Side-chain replacements in a nanobody against ribosomal protein bS20

The target was the small ribosomal subunit protein bS20 from Anaplasma marginale.

Target sequence: MPNHSSAKKMVRVIKERTFSNRVRKSRVRNSVKKFLAVLESKGHLEDAVTAFRAAESNIHKCVNKGVMHRNTAARKVKSLAAKLKAFDLSLQGTST

Starting nanobody, numbered sequentially along the chain: EVQLVESGGGLVQAGGSLRLSCVASGITSSIDYMAWYRQPPGNERDWVATIYSTVPLYADSVKGRFTVSRDNAKNTLYLQMNSLEPEDTATYYCWDGYNGIWGQGTLVTVSS

This is the structural model for those sequences.
Amino acid sequence: MPNHSSAKKMVRVIKERTFSNRVRKSRVRNSVKKFLAVLESKGHLEDAVTAFRAAESNIHKCVNKGVMHRNTAARKVKSLAAKLKAFDLSLQGTST
Amino acid sequence: EVQLVESGGGLVQAGGSLRLSCVASGITSSIDYMAWYRQPPGNERDWVATIYSTVPLYADSVKGRFTVSRDNAKNTLYLQMNSLEPEDTATYYCWDGYNGIWGQGTLVTVSS
């Protein structure tokens, strides 16, 4: 079973890598969407922190796998962190 | 400019304890959101624990064994690691999520 085995293996590896990158990007989008939904629904701070951490983790995985540039990731995380801080402050002001 | 310096790593027997420290220097307003990550040999950097304000979060694999805390007066983040297992062997990194900055890492080795 000569040359076709090597070509088939290469196609499978490329397909798996492309699928994995698409999954990683989708996980980032979905976790960011969930985080923003928690903020919009005025959920508990712990829920917001949990959702933020999930988004951060997915972003880090994208950087580690070369799917996202580190500068883009840093900007994205910083933007989300600013929203979390604003949400936290709104909760503190509301409770007084 | 913020710099993060981890310390407290070392060699410990299974079942033992270590306390890691991460000192933030420079502009210190960034320690409101900080985390610990670890990178086992030959593996990806994985999340361990996060603290935002007074809200700690833990990975399932370390819940009940690890405690994250901080001292704002000293600009220091701590990770208390108890009941250590060989699977906890890794380089542990401090992460400032607001500024996107990593520390240099401190190696923890847990021997059986």

All structures and binding changes here were predicted by a computational model, and none was measured.

The first trial made the replacement L57->F in CDR2 of the nanobody. Computed binding went down sharply. The leucine had packed against target V49 and T50, whereas the phenylalanine variant could not be placed on the target with confidence. A rigid aromatic ring may have been too bulky for that spot. The starting design remained the parent, the design on which the next trial was built.

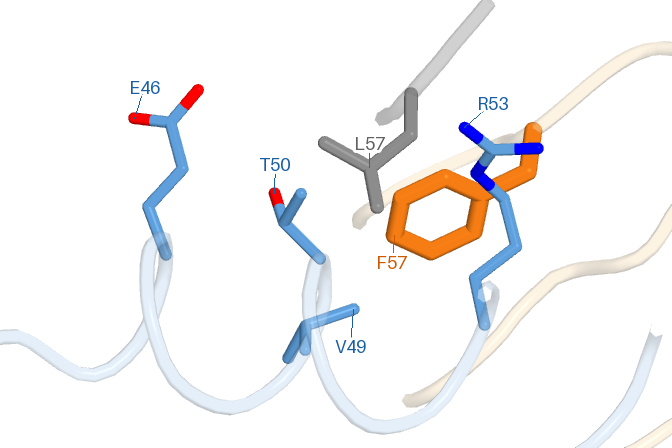
L57->F beside target E46, V49, T50 and R53, with the old side chain in gray, the new one in orange and target residues in blue. Throughout, dashed lines are the polar contacts of just the one model drawn; only those that persist from model to model count as bonds in the text.

Trial 2 tested Y33->G in CDR1, which underperformed the parent in silico. The tyrosine had rested on target F52, E56 and L84 and hydrogen-bonded to E56. Glycine has no side chain to cover that surface, which probably explains why no reliable complex emerged.

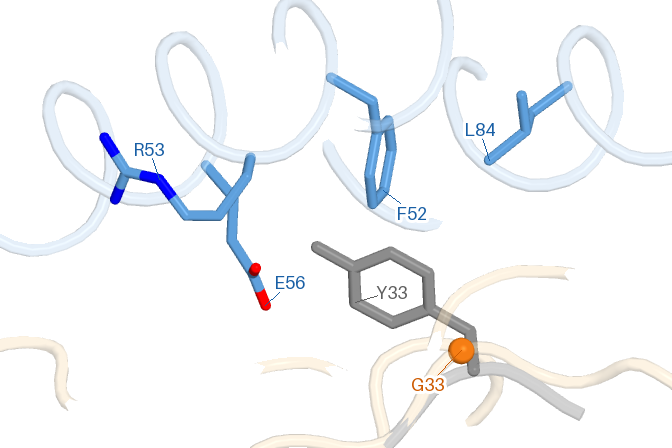
Y33->G laid onto the parent's pose, near target F52, R53, E56 and L84.

At the same position, Y33->K was computed to be unfavorable. Lysine could in principle have paired with target E56, but the variant had no dependable binding pose. Its charge was presumably a poor match for the nonpolar target residues F52 and L84.

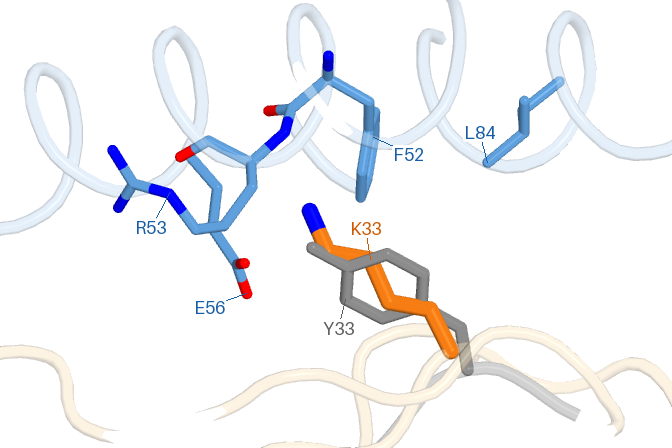
Y33->K superimposed on the parent's pose, with target F52, R53, E56 and L84.

Trial 4 combined Y33->L with Y52->F in CDR2, and computed binding went up. Binder L33 packed against target F52 and A81, giving up the tyrosine's contacts with E56 and L84. Binder F52 lost the hydrogen bond to target D88 but still lay against L45, V49, L84 and D88, and now touched K85. Elsewhere, framework Y37 took over from binder W95 in hydrogen-bonding to target E56, while W95 gained packing on target V77. Nonpolar side chains seemed to suit this largely hydrophobic patch, although neither replacement could be credited alone. Both were carried into the new parent.

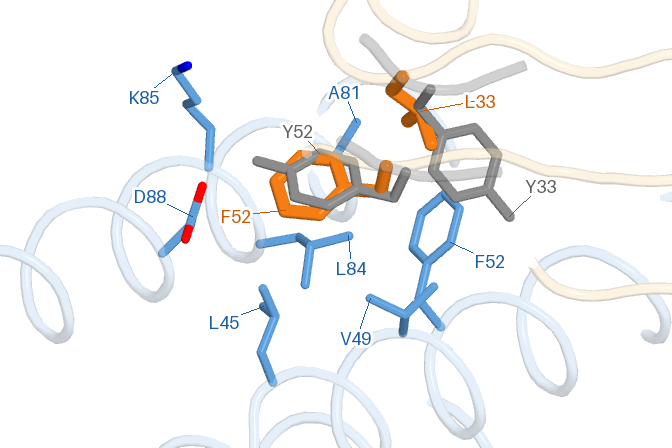
Y33->L and Y52->F among target L45, V49, F52, A81, L84, K85 and D88.

Next came F52->A in the nanobody, which was computed to be strongly unfavorable. The ring had bridged target L45 and V49 on one side and L84, K85 and D88 on the other. A methyl group probably could not span that gap, and the model found no convincing pose.

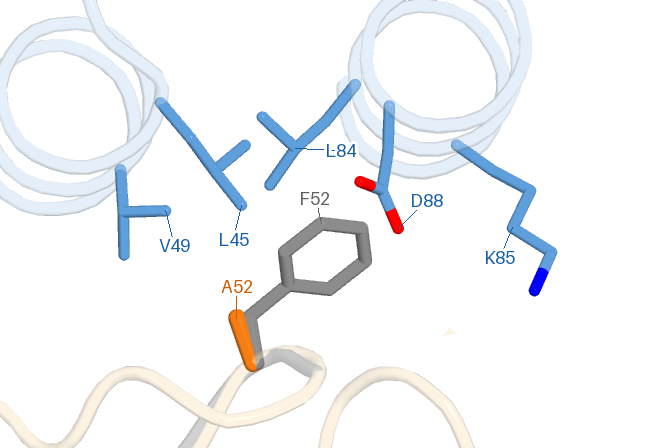
Binder F52->A laid onto the parent's pose, facing target L45, V49, L84, K85 and D88.

Trial 6 paired L57->P with Y98->W in CDR3 and underperformed badly in silico. In the parent, L57 packed on target V49 and R53, and Y98 on target A81 and A82. The variant's placement was uncertain. Proline could have distorted the backbone, or tryptophan could have crowded the alanines, but the effects could not be separated.

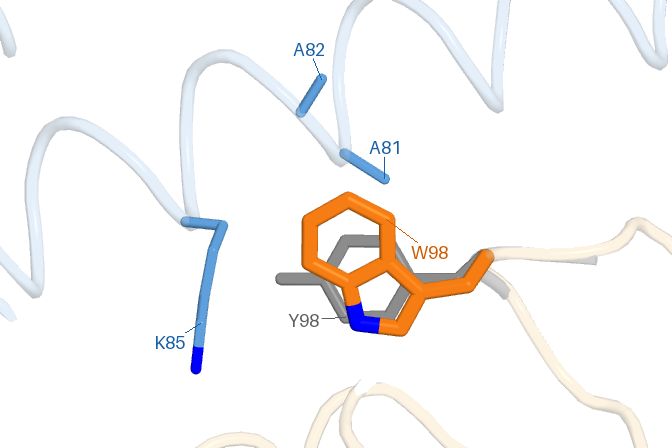
Y98->W superimposed on the parent's pose, beside target A81, A82 and K85.

With S30->F in CDR1 and V55->Y in CDR2, computed binding went down. Position 30 had no steady contact with the target before or after. Binder Y55 hydrogen-bonded to target E46 and packed on E46 and V49, but lost the valine's contact with L45. In the framework, E44 gained a salt bridge to target K65, and W102 packed on target H60. Losing L45 may have mattered, though the contacts did not clearly explain the decline.

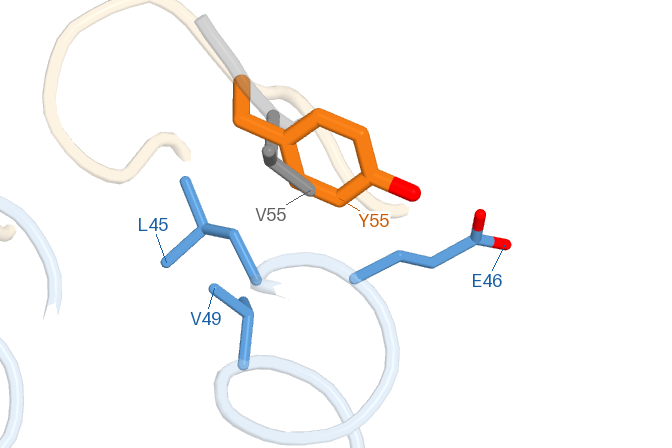
V55->Y next to target L45, E46 and V49.

Trial 8 tried V55->Y again, this time with Y98->N. The pair was computed to be highly unfavorable, and no trustworthy complex was obtained. Besides disturbing the valine's fit against target L45, E46 and V49, it put a small polar amide where a ring had covered target A81 and A82. Either could have contributed.

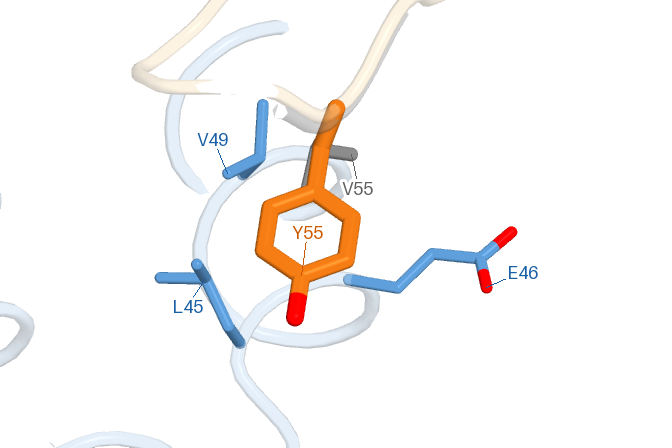
V55->Y placed on the parent's pose, with target L45, E46 and V49.

The single replacement L57->K sent computed binding down steeply. The nanobody shifted to a different pose, in which the lysine lay against target Q92, away from the leucine's partners V49 and R53. A positive charge was plausibly unwelcome beside a valine and an arginine.

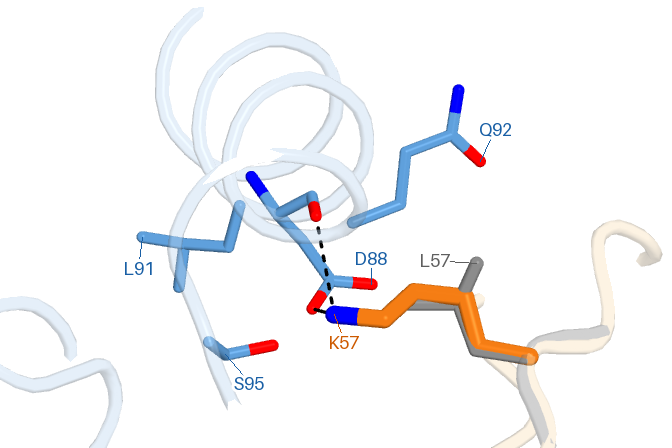
L57->K with the old binder laid onto the new pose, near target D88, L91, Q92 and S95.

In trial 10, G97->P in CDR3 outperformed the parent in silico. The glycine had only grazed target K78 and A81, while the proline packed against target F52. Binder L33 also reached target L84, Y37 gained a hydrogen bond to target R53, and W95 recovered its hydrogen bond to target E56 while leaving V77. Proline likely helped by adding nonpolar surface and stiffening the loop. This variant became the parent.

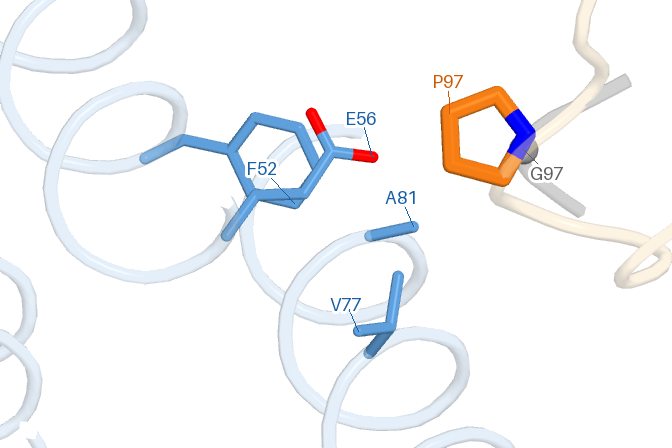
G97->P with target F52, E56, V77 and A81.

Trial 11 joined L57->V to G100->K in CDR3, and the result was computed to be very unfavorable. Binder L57 had been touching target V49, T50 and R53, and G100 had just brushed target K78. No well-defined pose remained. Valine may have been too short, or the new lysine may have been repelled by K78.

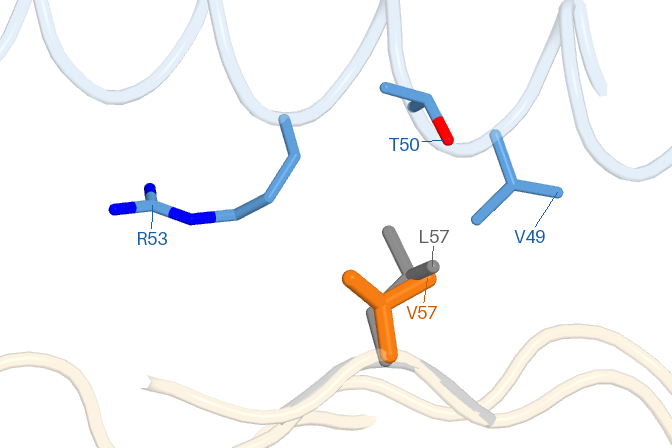
L57->V laid onto the parent's pose, beside target V49, T50 and R53.

When T28->N in CDR1 was combined with Y98->L, computed binding went up. Neither residue at position 28 made steady contact with the target, and L98 packed on target A81 and A82 as the tyrosine had. Binder E44 gained a hydrogen bond to target N64, while binder D32 came close to the like-charged target D88. Leucine may have fitted the small alanines more neatly, but the contacts did not establish the cause. Both replacements passed into the next parent.

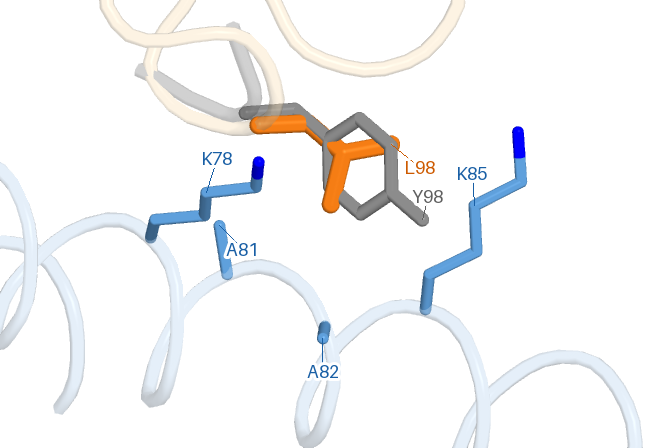
Y98->L near target K78, A81, A82 and K85.

Trial 13 made two CDR2 replacements, T50->V and F52->S, and underperformed by a wide margin in silico. Binder T50 had made only glancing contact with target R53, whereas binder F52 had filled the patch around target L45, V49 and L84. The model could not settle on a pose. Given the earlier alanine result, losing the ring was the likelier cause.

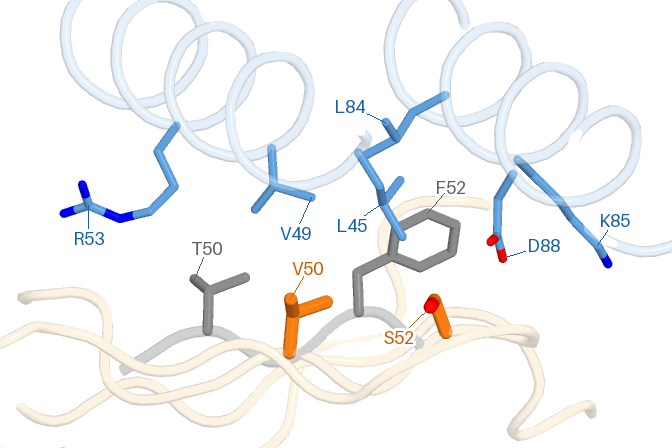
Binder T50->V and F52->S with target L45, V49, R53, L84, K85 and D88.

The neighboring replacement S53->F was computed to be unfavorable. The serine had lightly touched target L45 and D88, and the phenylalanine packed on D88 alone. Binder D32 traded its closeness to D88 for a salt bridge with target K85, yet this did not rescue the variant. Covering a carboxylate with a nonpolar ring may have cost more than it returned.

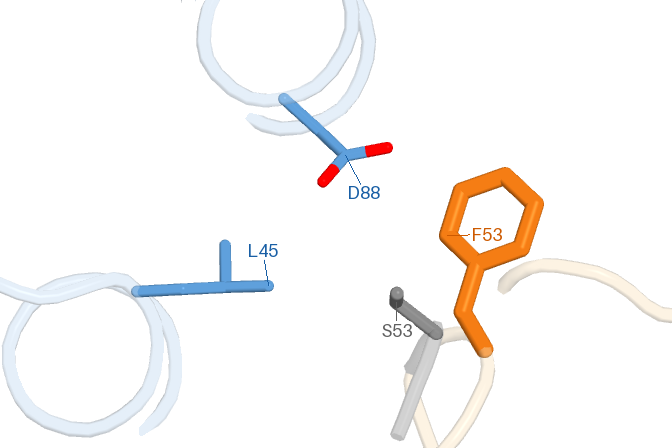
S53->F beside target L45 and D88.

Trial 15 introduced L57->R and L98->E, and computed binding fell a long way. The leucines had packed on target V49 and R53 and on target A81 and A82, respectively. With charges in both places, the prediction gave no credible arrangement. Arginine would have faced another arginine, and glutamate would have found no partner in the alanines, so both were plausible liabilities.

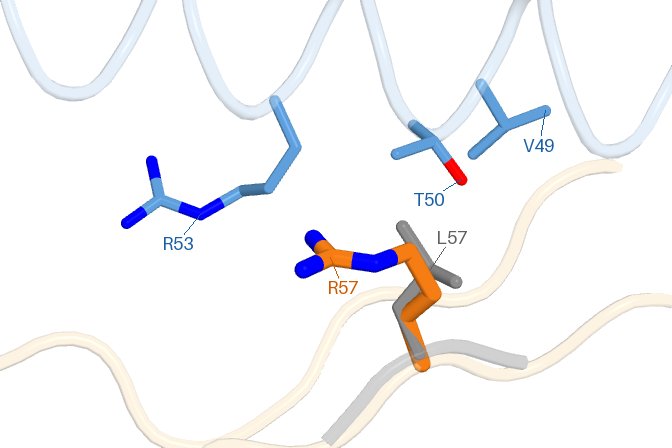
L57->R superimposed on the parent's pose, with target V49, T50 and R53.

Removing a binder side chain altogether, F52->G heavily underperformed the parent in silico. Nothing was left at this position to cover target L45, V49, L84, K85 and D88, and the pose became uncertain. As with alanine, the result suggested that this site needed a large side chain.

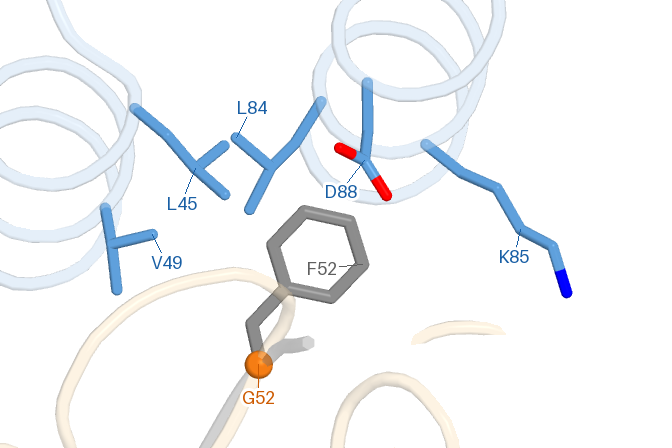
Binder F52->G laid onto the parent's pose, facing target L45, V49, L84, K85 and D88.

Trial 17 combined S30->Y with the reversal L98->Y, and computed binding went down. Position 30 only skimmed target K85 with either side chain. Binder Y98 kept the contacts with target A81 and A82 and added K85, so touching more of the target was not enough. The result was consistent with a preference for leucine at 98, although an aromatic residue at 30 could also have been responsible.

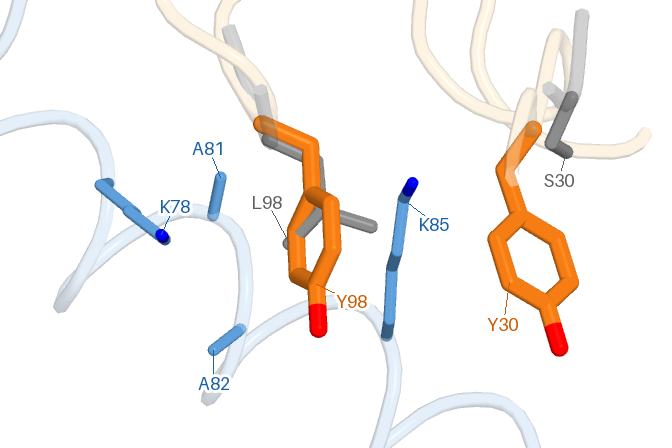
S30->Y and L98->Y with target K78, A81, A82 and K85.

F52->A together with P97->I was computed to be strongly unfavorable in trial 18. Binder A52 retained only target V49 from the ring's former partners, while I97 kept the proline's contact with target F52 and added A81. Binder L33 lost target F52, and Y37 lost a hydrogen bond to target H60. Binder D32 left target D88 for a salt bridge with K85, and binder S53 hydrogen-bonded to D88. These polar gains apparently could not make up for the lost packing.

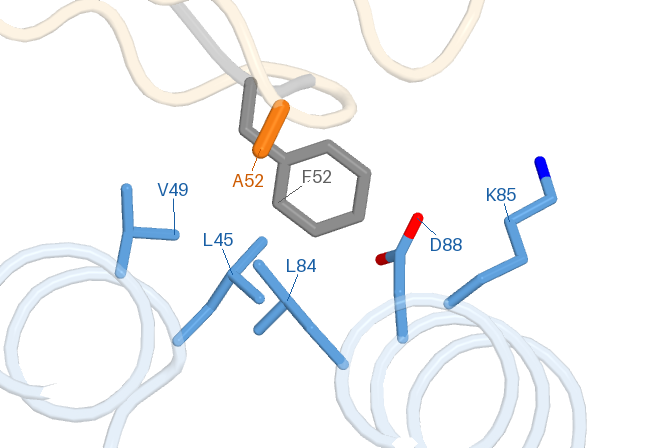
Binder F52->A among target L45, V49, L84, K85 and D88.

Trial 19 tested S53->K, which left computed binding essentially unchanged. Where the serine had only brushed target L45 and D88, the lysine packed on D88 and formed a salt bridge with it. Binder D32 was no longer close to D88, but E44 lost its hydrogen bond to target N64. Lysine seemed to suit this acidic neighbor better than phenylalanine had, though the gains and losses may have cancelled. The parent was retained.

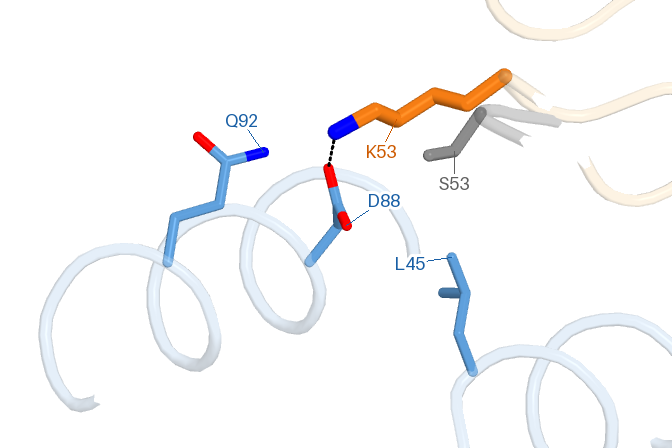
S53->K near target L45, D88 and Q92.

The best design overall came from trial 12 and carried T28->N, Y33->L, Y52->F, G97->P and Y98->L. It far outperformed the starting nanobody in silico, and its interface was predicted with confidence.

Final sequence: EVQLVESGGGLVQAGGSLRLSCVASGINSSIDLMAWYRQPPGNERDWVATIFSTVPLYADSVKGRFTVSRDNAKNTLYLQMNSLEPEDTATYYCWDPLNGIWGQGTLVTVSS

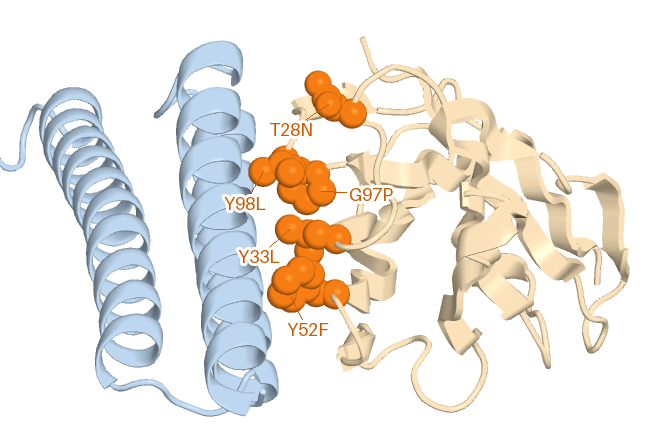
The whole final complex, with the target in pale blue, the binder in pale orange and side chains that differ from the start as orange spheres.

Taken together, the predictions favored well-fitted nonpolar side chains against the helices of bS20. Binder position 52 needed a large ring, phenylalanine in the best design, over target L45, V49 and L84. Leucine was preferred at 57, against target V49 and R53, and every variant that replaced it fared far worse. Proline at 97 was favorable beside target F52. The best design also had leucine at 33 against target F52, A81 and L84, leucine at 98 against A81 and A82, and valine at 55 against L45, E46 and V49, although none of these was tested in isolation. Around this core, binder Y37 and W95 hydrogen-bonded to target E56, Y37 also to H60, and E44 to N64, while binder W47 packed on target R53.

The predictions argued against small residues at binder position 52, glycine or lysine at 33, an aromatic ring or positive charge at 57, and phenylalanine at 53. Less directly, they disfavored aromatic residues at 30, tyrosine at 55 and asparagine or glutamate at 98. They favored preserving the hydrophobic packing over adding salt bridges at its edge, which brought no net gain in computed binding in the variants that formed them.